The starting design is a helical minibinder of 93 residues that rests its fourth helix against a strand and neighbouring loops of its target, a bacterial YbaK/aminoacyl-tRNA synthetase-associated domain-containing protein. All structures and outcomes described here come from computation, and none has been measured in an experiment.

Target sequence: MRVEQVKQHLAKYQLSESIITLDESSASVEEAAKALHIQPEQVAKSLTFSSEEGCIMVLLAGDRKVHNGKFKRTFHTKPHMLSSDQVLAYTNHEVGGVCPFGVNDHVFVYLDRSLQNYDYVYPACGERNNAIKLTPQQLYEISQAIDWVDVAKDQ

Starting design: NNSARQRTAQRLYDALDEVYGNVKTMTLADIERKRREFQRLAGELGPEVYSQEDVNAFEEAAALIAKGDPKDYAKIYKILLHLMAGAKRAMEQ

Predicted starting complex, target first:
């Protein structure tokens, strides 16, 4: 967990002082929603998957799950989640604090369109008790996302 | 006009895709020609499609391609994929 690396990344966008530090855990969607006083669908959760080219990171609304068929059509591989050790190795973040900020060059970040239904979304910032409030467009720019994707199950 | 903008975006997408497919094999002359082509076409599309950060990212990718260090390939591919997504969105306006 490298909060300094996340802060360095966010400083490029003048957002390093926008990190919300919580008195309680925000390590799960339910914990984050409670601590931030928001709906679970406003949590932007980060899921990490192995691929031949490296790590695929997908951010999606907290109430959504990955649709295996859509994922395979989009990325041409089955959604094989990384182990905890692989998450730390690729992202420099512990489980519960995984975010797209300050990750290594082999992490390919994508945003699911489920995030576009909300004015603000709240991803983690590298710790189990922090988050940041962003518009979906801000998240796209500052996460250096490759593209928007449609890989969530329909509600 | 939308037709001219869409054609420019298509040309830029095709140019980026050609770079993407040839990262390991492009000559220095080829990458310099692609760098100038990107600057011209991105300028035609305007800052609402490609920010200054996006333009700088292509310049970085071109420099890394010219250097030819395999350690940089993942970064080069990420930059190119990101820029291609921008061109694709501009074609779909």
């Amino acid at each position: 967990m490298r909060v300094e690396q996340v802060k360095q990344h966010l400083a490029k966008y003048q957002l390093s002082e926008s990190i919300i530090t919580l008195d309680e855990s925000s390590a799960s969607v339910e914990e984050a929603a409670k601590a931030l006083h928001i709906q679970p669908e406003q949590v932007a959760k980060s899921l990490t998957f192995s691929s031949e080219e490296g790590c695929i990171m997908v951010l999606l609304a907290g109430d959504r799950k990955v649709h295996n068929g859509k994922f395979k059509r989009t990325f041409h591989t089955k959604p094989h989640m990384l182990s905890s050790d692989q998450v730390l190795a690729y992202t420099n973040h512990e489980v519960g604090g995984v975010c797209p900020f300050g990750v290594n060059d082999h992490v390919f970040v994508y945003l699911d369109r489920s995030l576009q239904n909300y004015d603000y979304v709240y991803p983690a910032c590298g710790e189990r008790n922090n988050a940041i409030k962003l518009t979906p467009q801000q998240l796209y720019e500052i996460s250096q996302a490759i593209d928007w994707v449609d890989v969530a199950k329909d509600q | 006009n939308n037709s001219a903008r869409q054609r420019t975006a298509q040309r830029l997408y095709d140019a980026l895709d050609e770079v993407y497919g040839n990262v390991k094999t492009m000559t220095l002359a080829d990458i310099e020609r692609k760098r100038r082509e990107f600057q011209r076409l991105a300028g035609e599309l305007g800052p609402e499609v490609y920010s200054q950060e996006d333009v700088n990212a292509f310049e970085e990718a071109a420099a890394l391609i010219a250097k030819g260090d395999p350690k940089d390939y993942a970064k080069i591919y990420k930059i190119l994929l990101h820029l291609m997504a921008g061109a694709k969105r501009a074609m779909e306006q």

At one end of the contact, the binder's A74 and K75 lie against the target's D105, with A74 also touching H106. In the middle, the binder's K78 hydrogen bonds to the backbone of target residues D105 and V107 and leans on F108, while the binder's L81 sits against the target's F108 and I146. The binder's H82 touches the target's Y140 and hydrogen bonds to the backbone of A145. At the far end, the binder's A85, K88 and R89 gather around the target's D147: the alanine rests on it, and both basic residues form salt bridges with it. R89 also hydrogen bonds to the target's Y140.

Each step edits the binder and is compared with the reference, meaning the best design so far.

The first step, L81W, is predicted to weaken binding greatly. The leucine makes hydrophobic contact with the target's F108 and I146, whereas the tryptophan variant cannot be placed on the target with confidence. An indole ring is probably too bulky for this spot, and the starting design remains the reference.

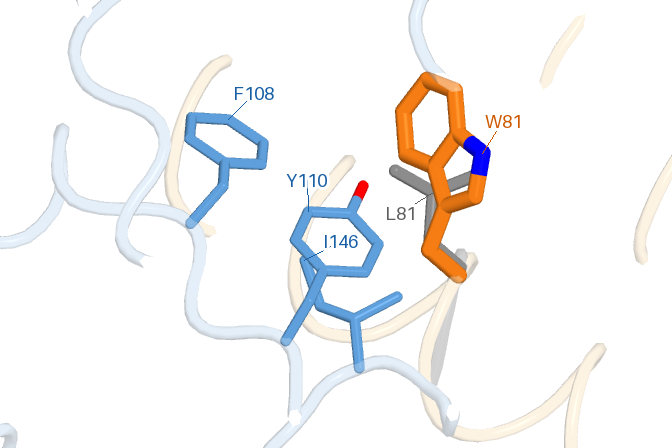
L81W laid onto the earlier design's pose near target residues F108, Y110 and I146, with the old side chain in gray, the new one in orange and the target's residues in blue. Throughout, dashed lines are the polar contacts of just the one model drawn; a bond that most other predictions lack is treated as absent in the text.

With K78Y, the design is predicted to bind far worse. The lysine lays its chain along the target's F108 and offers its amine to the backbone at D105 and V107. No reliable pose emerges for tyrosine, which suggests that a stiff, uncharged ring cannot do both jobs. K78 stays.

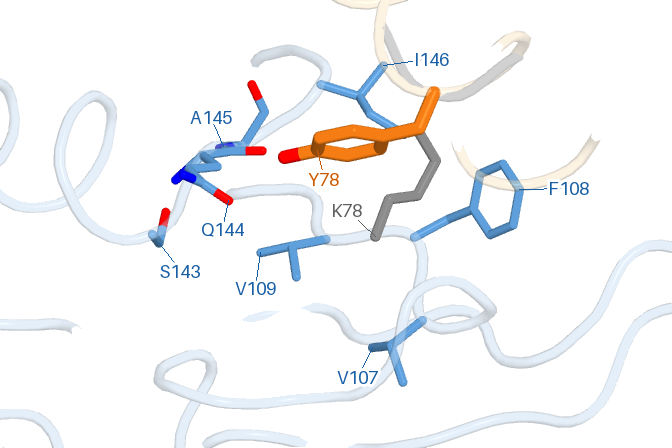
K78Y laid onto the earlier design's pose, beside target residues V107, F108 and Q144 to I146.

A74G is predicted to strengthen binding. Where alanine rested on the target's D105 and H106, glycine makes a backbone hydrogen bond to H106. Elsewhere, the binder's Y20 and Y77 reach the target's E53 and its Y13 hydrogen bonds to the target's H76, while K78 and H82 lose their bonds to the target backbone at V107 and A145. Glycine usually costs a helix some stability, but removing the methyl group may let this one settle closer to the target loop. This design becomes the reference.

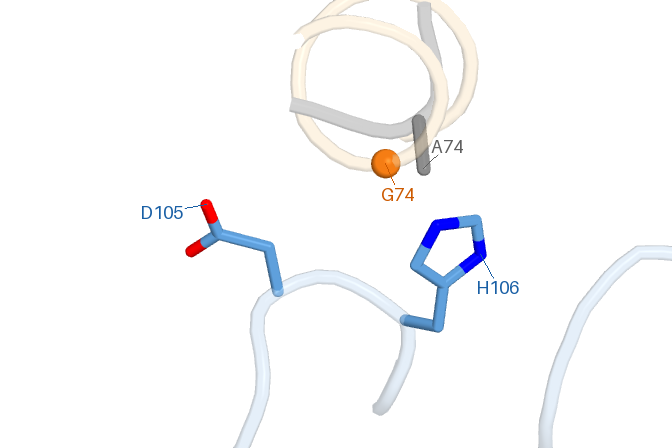
A74G next to target residues D105 and H106.

Next comes Y20R, on the first helix, and the design is predicted to bind more tightly. The tyrosine only lies against the target's E53, whereas arginine forms a salt bridge with it. That charge pairing seems to outweigh the loss of the binder's Y13 bond to the target's H76, and of the binder's Y77 bond to E53 and contact with H106. R20 is carried forward alongside G74.

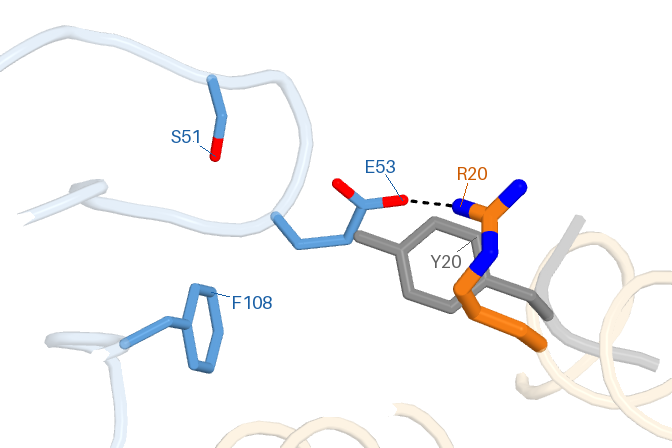
Y20R with target residues S51, E53 and F108.

For A85E, the predicted effect is strongly negative. Both side chains touch the target's D147, but glutamate puts one negative charge beside another, and repulsion is the likely problem. The binder's G74 also loses its bond to the target's H106. Hydrogen bonds gained from the binder's Y13 to the target's H76 and from H82 to the backbone of the target's I146 do not compensate, so A85 is retained.

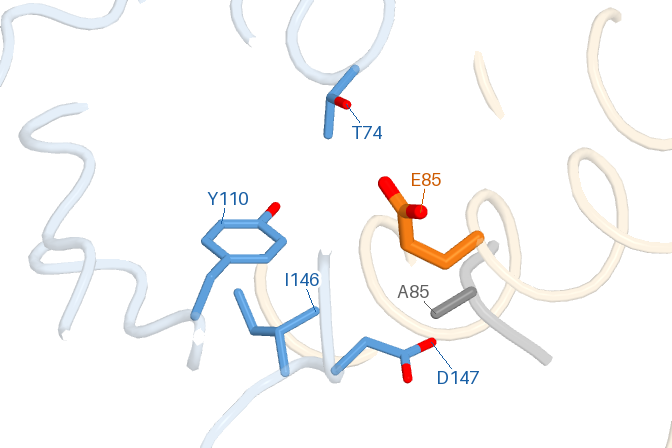
A85E among target residues T74, Y110, I146 and D147.

G74N is predicted to destabilize the complex severely. The reference holds the target's H106 through the glycine backbone, but with asparagine the binder's position becomes uncertain. Since glycine also does better than alanine, there appears to be little room for any side chain here. The glycine is kept.

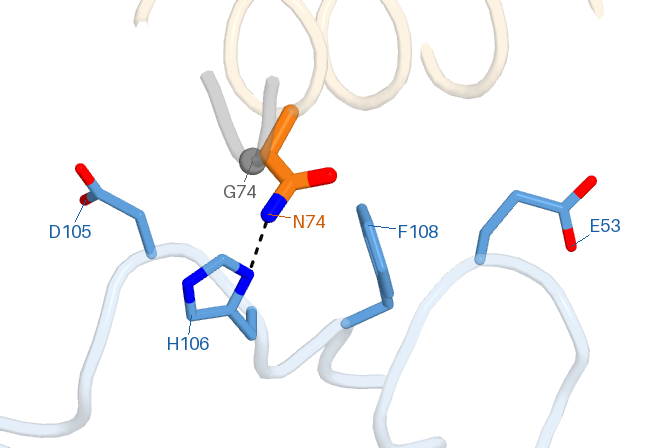
G74N with target residues E53, D105, H106 and F108.

The K78D variant is predicted to bind much more weakly. In the current reference, the lysine lies against the target's D105 and F108 and again shows a hydrogen bond to the V107 backbone. Aspartate yields no dependable pose. It is short, cannot donate that bond and would bring a like charge toward D105. Read together with K78Y, this points to a need for a long, flexible, positively charged donor, and the reference is unchanged.

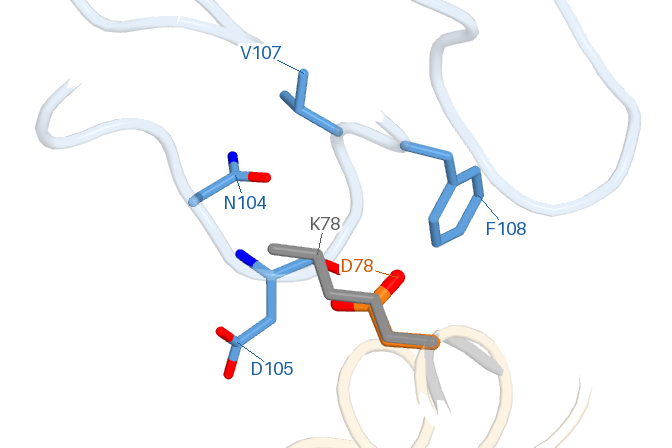
K78D laid onto the earlier design's pose, near target residues N104, D105, V107 and F108.

The following step combines Y13R, R20D, L81V and R89K, and is predicted to bind far worse. In the reference, Y13 only grazes the target's H76, L81 sits on F108 and I146, and R20 and R89 form salt bridges with E53 and D147, respectively. The variant has no trustworthy pose in which to compare these contacts. An acid facing E53 and a shorter hydrophobic side chain at 81 are plausible liabilities, but the edits cannot be judged separately. None is kept.

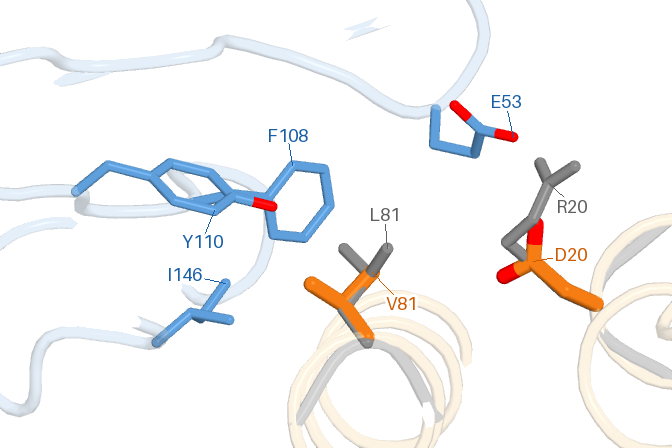
L81V and R20D laid onto the earlier design's pose, with target residues E53, F108, Y110 and I146.

Together, D54E and K75R are predicted to stabilize the complex. Position 54, on the third helix, has no lasting contact with the target as either acid, and position 75 just brushes the target's D105 as either base. The visible change lies further along the fourth helix, where H82 and A85 now rest on the target's I146. That added packing may account for the gain, though the contacts do not show how either edit produces it. Both enter the reference.

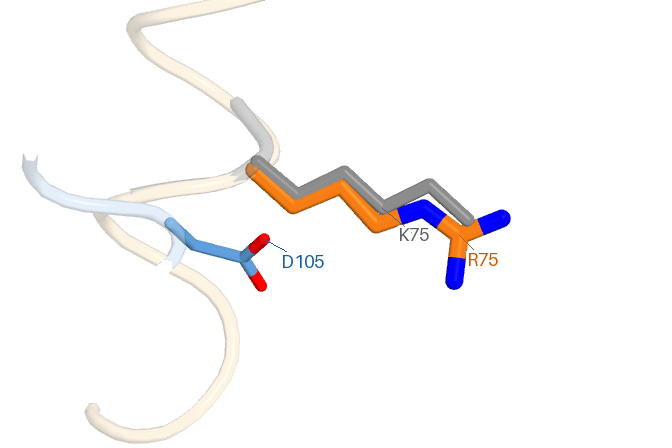
K75R beside target residue D105.

Pairing L81S with R89F has a large negative predicted effect. Serine still touches the target's I146 but no longer reaches F108, and phenylalanine gives up the salt bridge to D147 without finding a steady partner. The binder's R75 gains a salt bridge to the target's D105, but R20, G74 and A85 lose their respective links to E53, H106 and I146. Either edit could be responsible, since one thins the hydrophobic contact and the other removes a charge pair. Both are dropped.

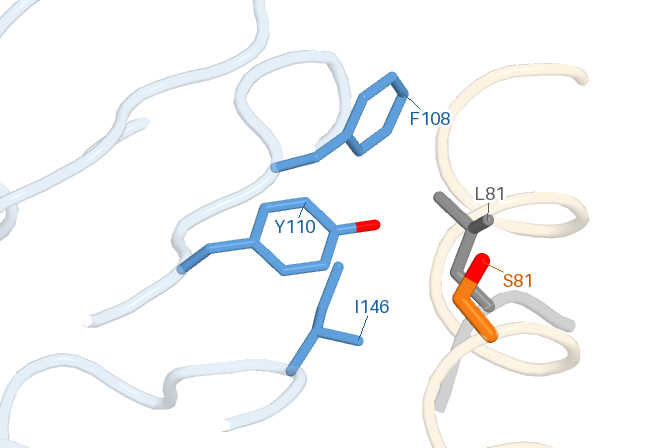
L81S with target residues F108, Y110 and I146.

A4R with V55L is predicted to leave binding about the same. These positions, on the first and third helices, make no sustained contact with the target before or after the edits, which fits the neutral result. The reference stays as it is.

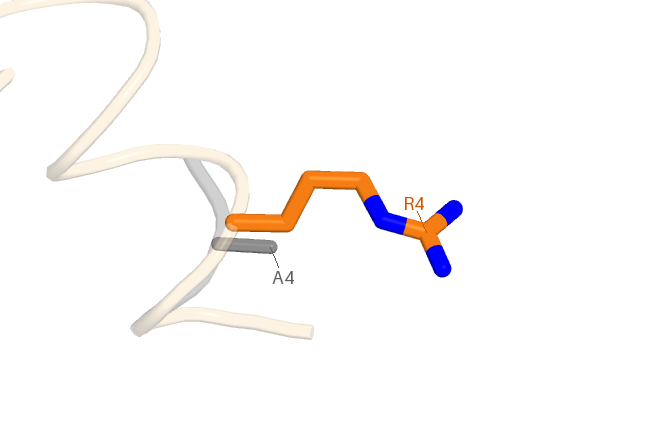
A4R, with no target residue close enough to be drawn.

A4R returns in the company of E37Q, N56D and G86A, and the design is predicted to bind better. None of these positions engages the target steadily in its old or new form, so the contacts do not explain the gain. Alanine favors a helix more than glycine does and might firm up the fourth helix at 86, but no variant tests that edit alone. The whole set is carried forward.

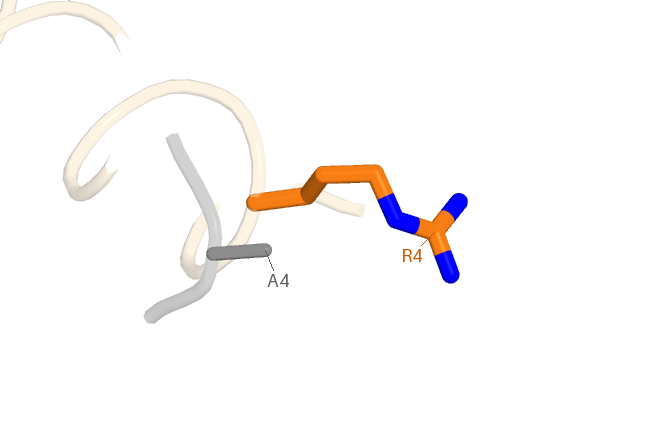
A4R shown without target residues, as none lies near enough.

G74D plus K88F is predicted to weaken binding sharply. The reference uses G74 to bond with the target's H106 and K88 to pair with D147, and the variant finds no convincing pose. Aspartate would crowd a seemingly tight spot and add negative charge near the target's D105, while phenylalanine cannot form a salt bridge. Their shares of the loss are unknown, and neither is adopted.

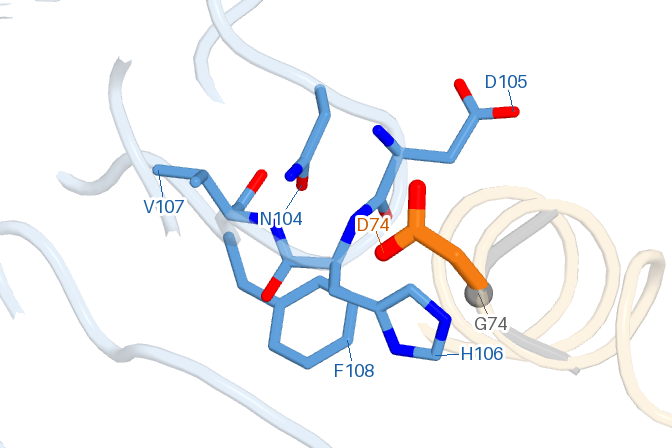
G74D laid onto the earlier design's pose, beside target residues N104 to F108.

With Y77R, the binder is predicted to bind far more weakly. The tyrosine lies against the target's E53 and F108. Arginine keeps these contacts and adds a salt bridge to E53, but the binder's R20 loses its own bridge to that residue. G74 also loses its bond to the target's H106, and A85 its contact with I146. The new arginine seems to compete with R20 for the same acid, and the aromatic ring may seat the helix better. Y77 remains.

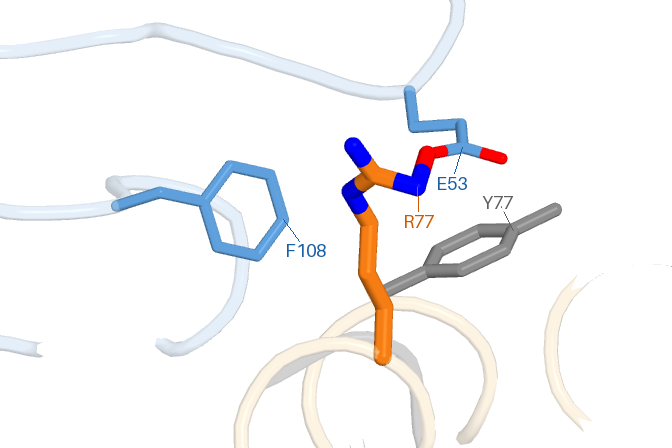
Y77R with target residues E53 and F108.

K88Y is predicted to destabilize the complex markedly. The lysine forms a salt bridge with the target's D147, whereas tyrosine makes no persistent contact. The binder's A85 also comes away from the target's I146, and a new salt bridge from K78 to the target's D105 does not make up the loss. Made alone, this edit suggests that the charge pair at 88 matters even with R89 still in place. K88 is retained.

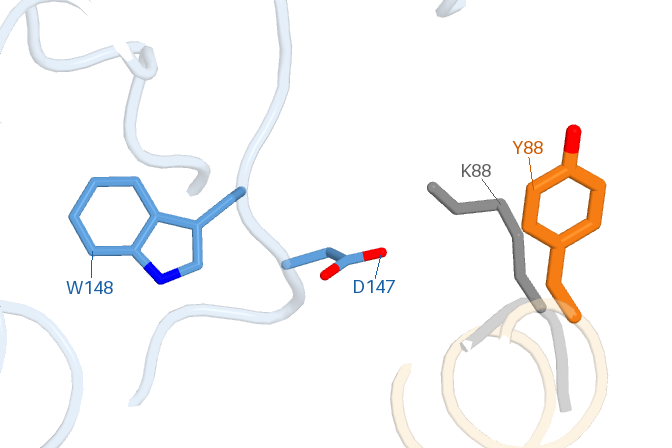
K88Y near target residues D147 and W148.

The best design overall is the standing reference, which carries A4R, Y20R, E37Q, D54E, N56D, A74G, K75R and G86A. It is predicted to bind far more tightly than the starting design, and its interface is modelled with confidence.

Final design: NNSRRQRTAQRLYDALDEVRGNVKTMTLADIERKRRQFQRLAGELGPEVYSQEEVDAFEEAAALIAKGDPKDYGRIYKILLHLMAAAKRAMEQ

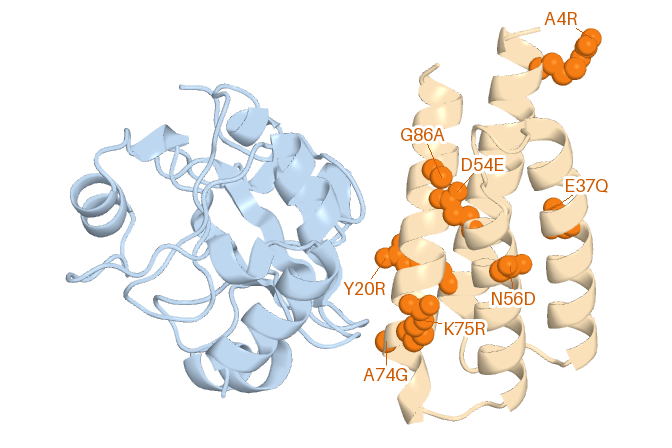
The whole final complex, with the target in pale blue, the binder in pale orange and the side chains that differ from the start as orange spheres.

For this target, the predictions favor a helix that covers the hydrophobic patch at F108 and I146, with positive charges placed toward the acids around it. On the binder, the patch is best served by a medium-sized aliphatic side chain at 81, leucine among those tried, flanked by the aromatic Y77, by H82 and by a small, uncharged A85. Glycine is preferred at 74, where the binder's backbone meets the target's H106, and lysine at 78, where it reaches the target's V107 backbone. R20 pairs with the target's E53, and K88 and R89 with its D147, although R89 is never tested alone. The predictions argue against a side chain at 74, a bulky ring at 78 or 81, an acid at 78 or 85, an aromatic in place of K88, and an arginine at 77 that competes with R20 for the target's E53.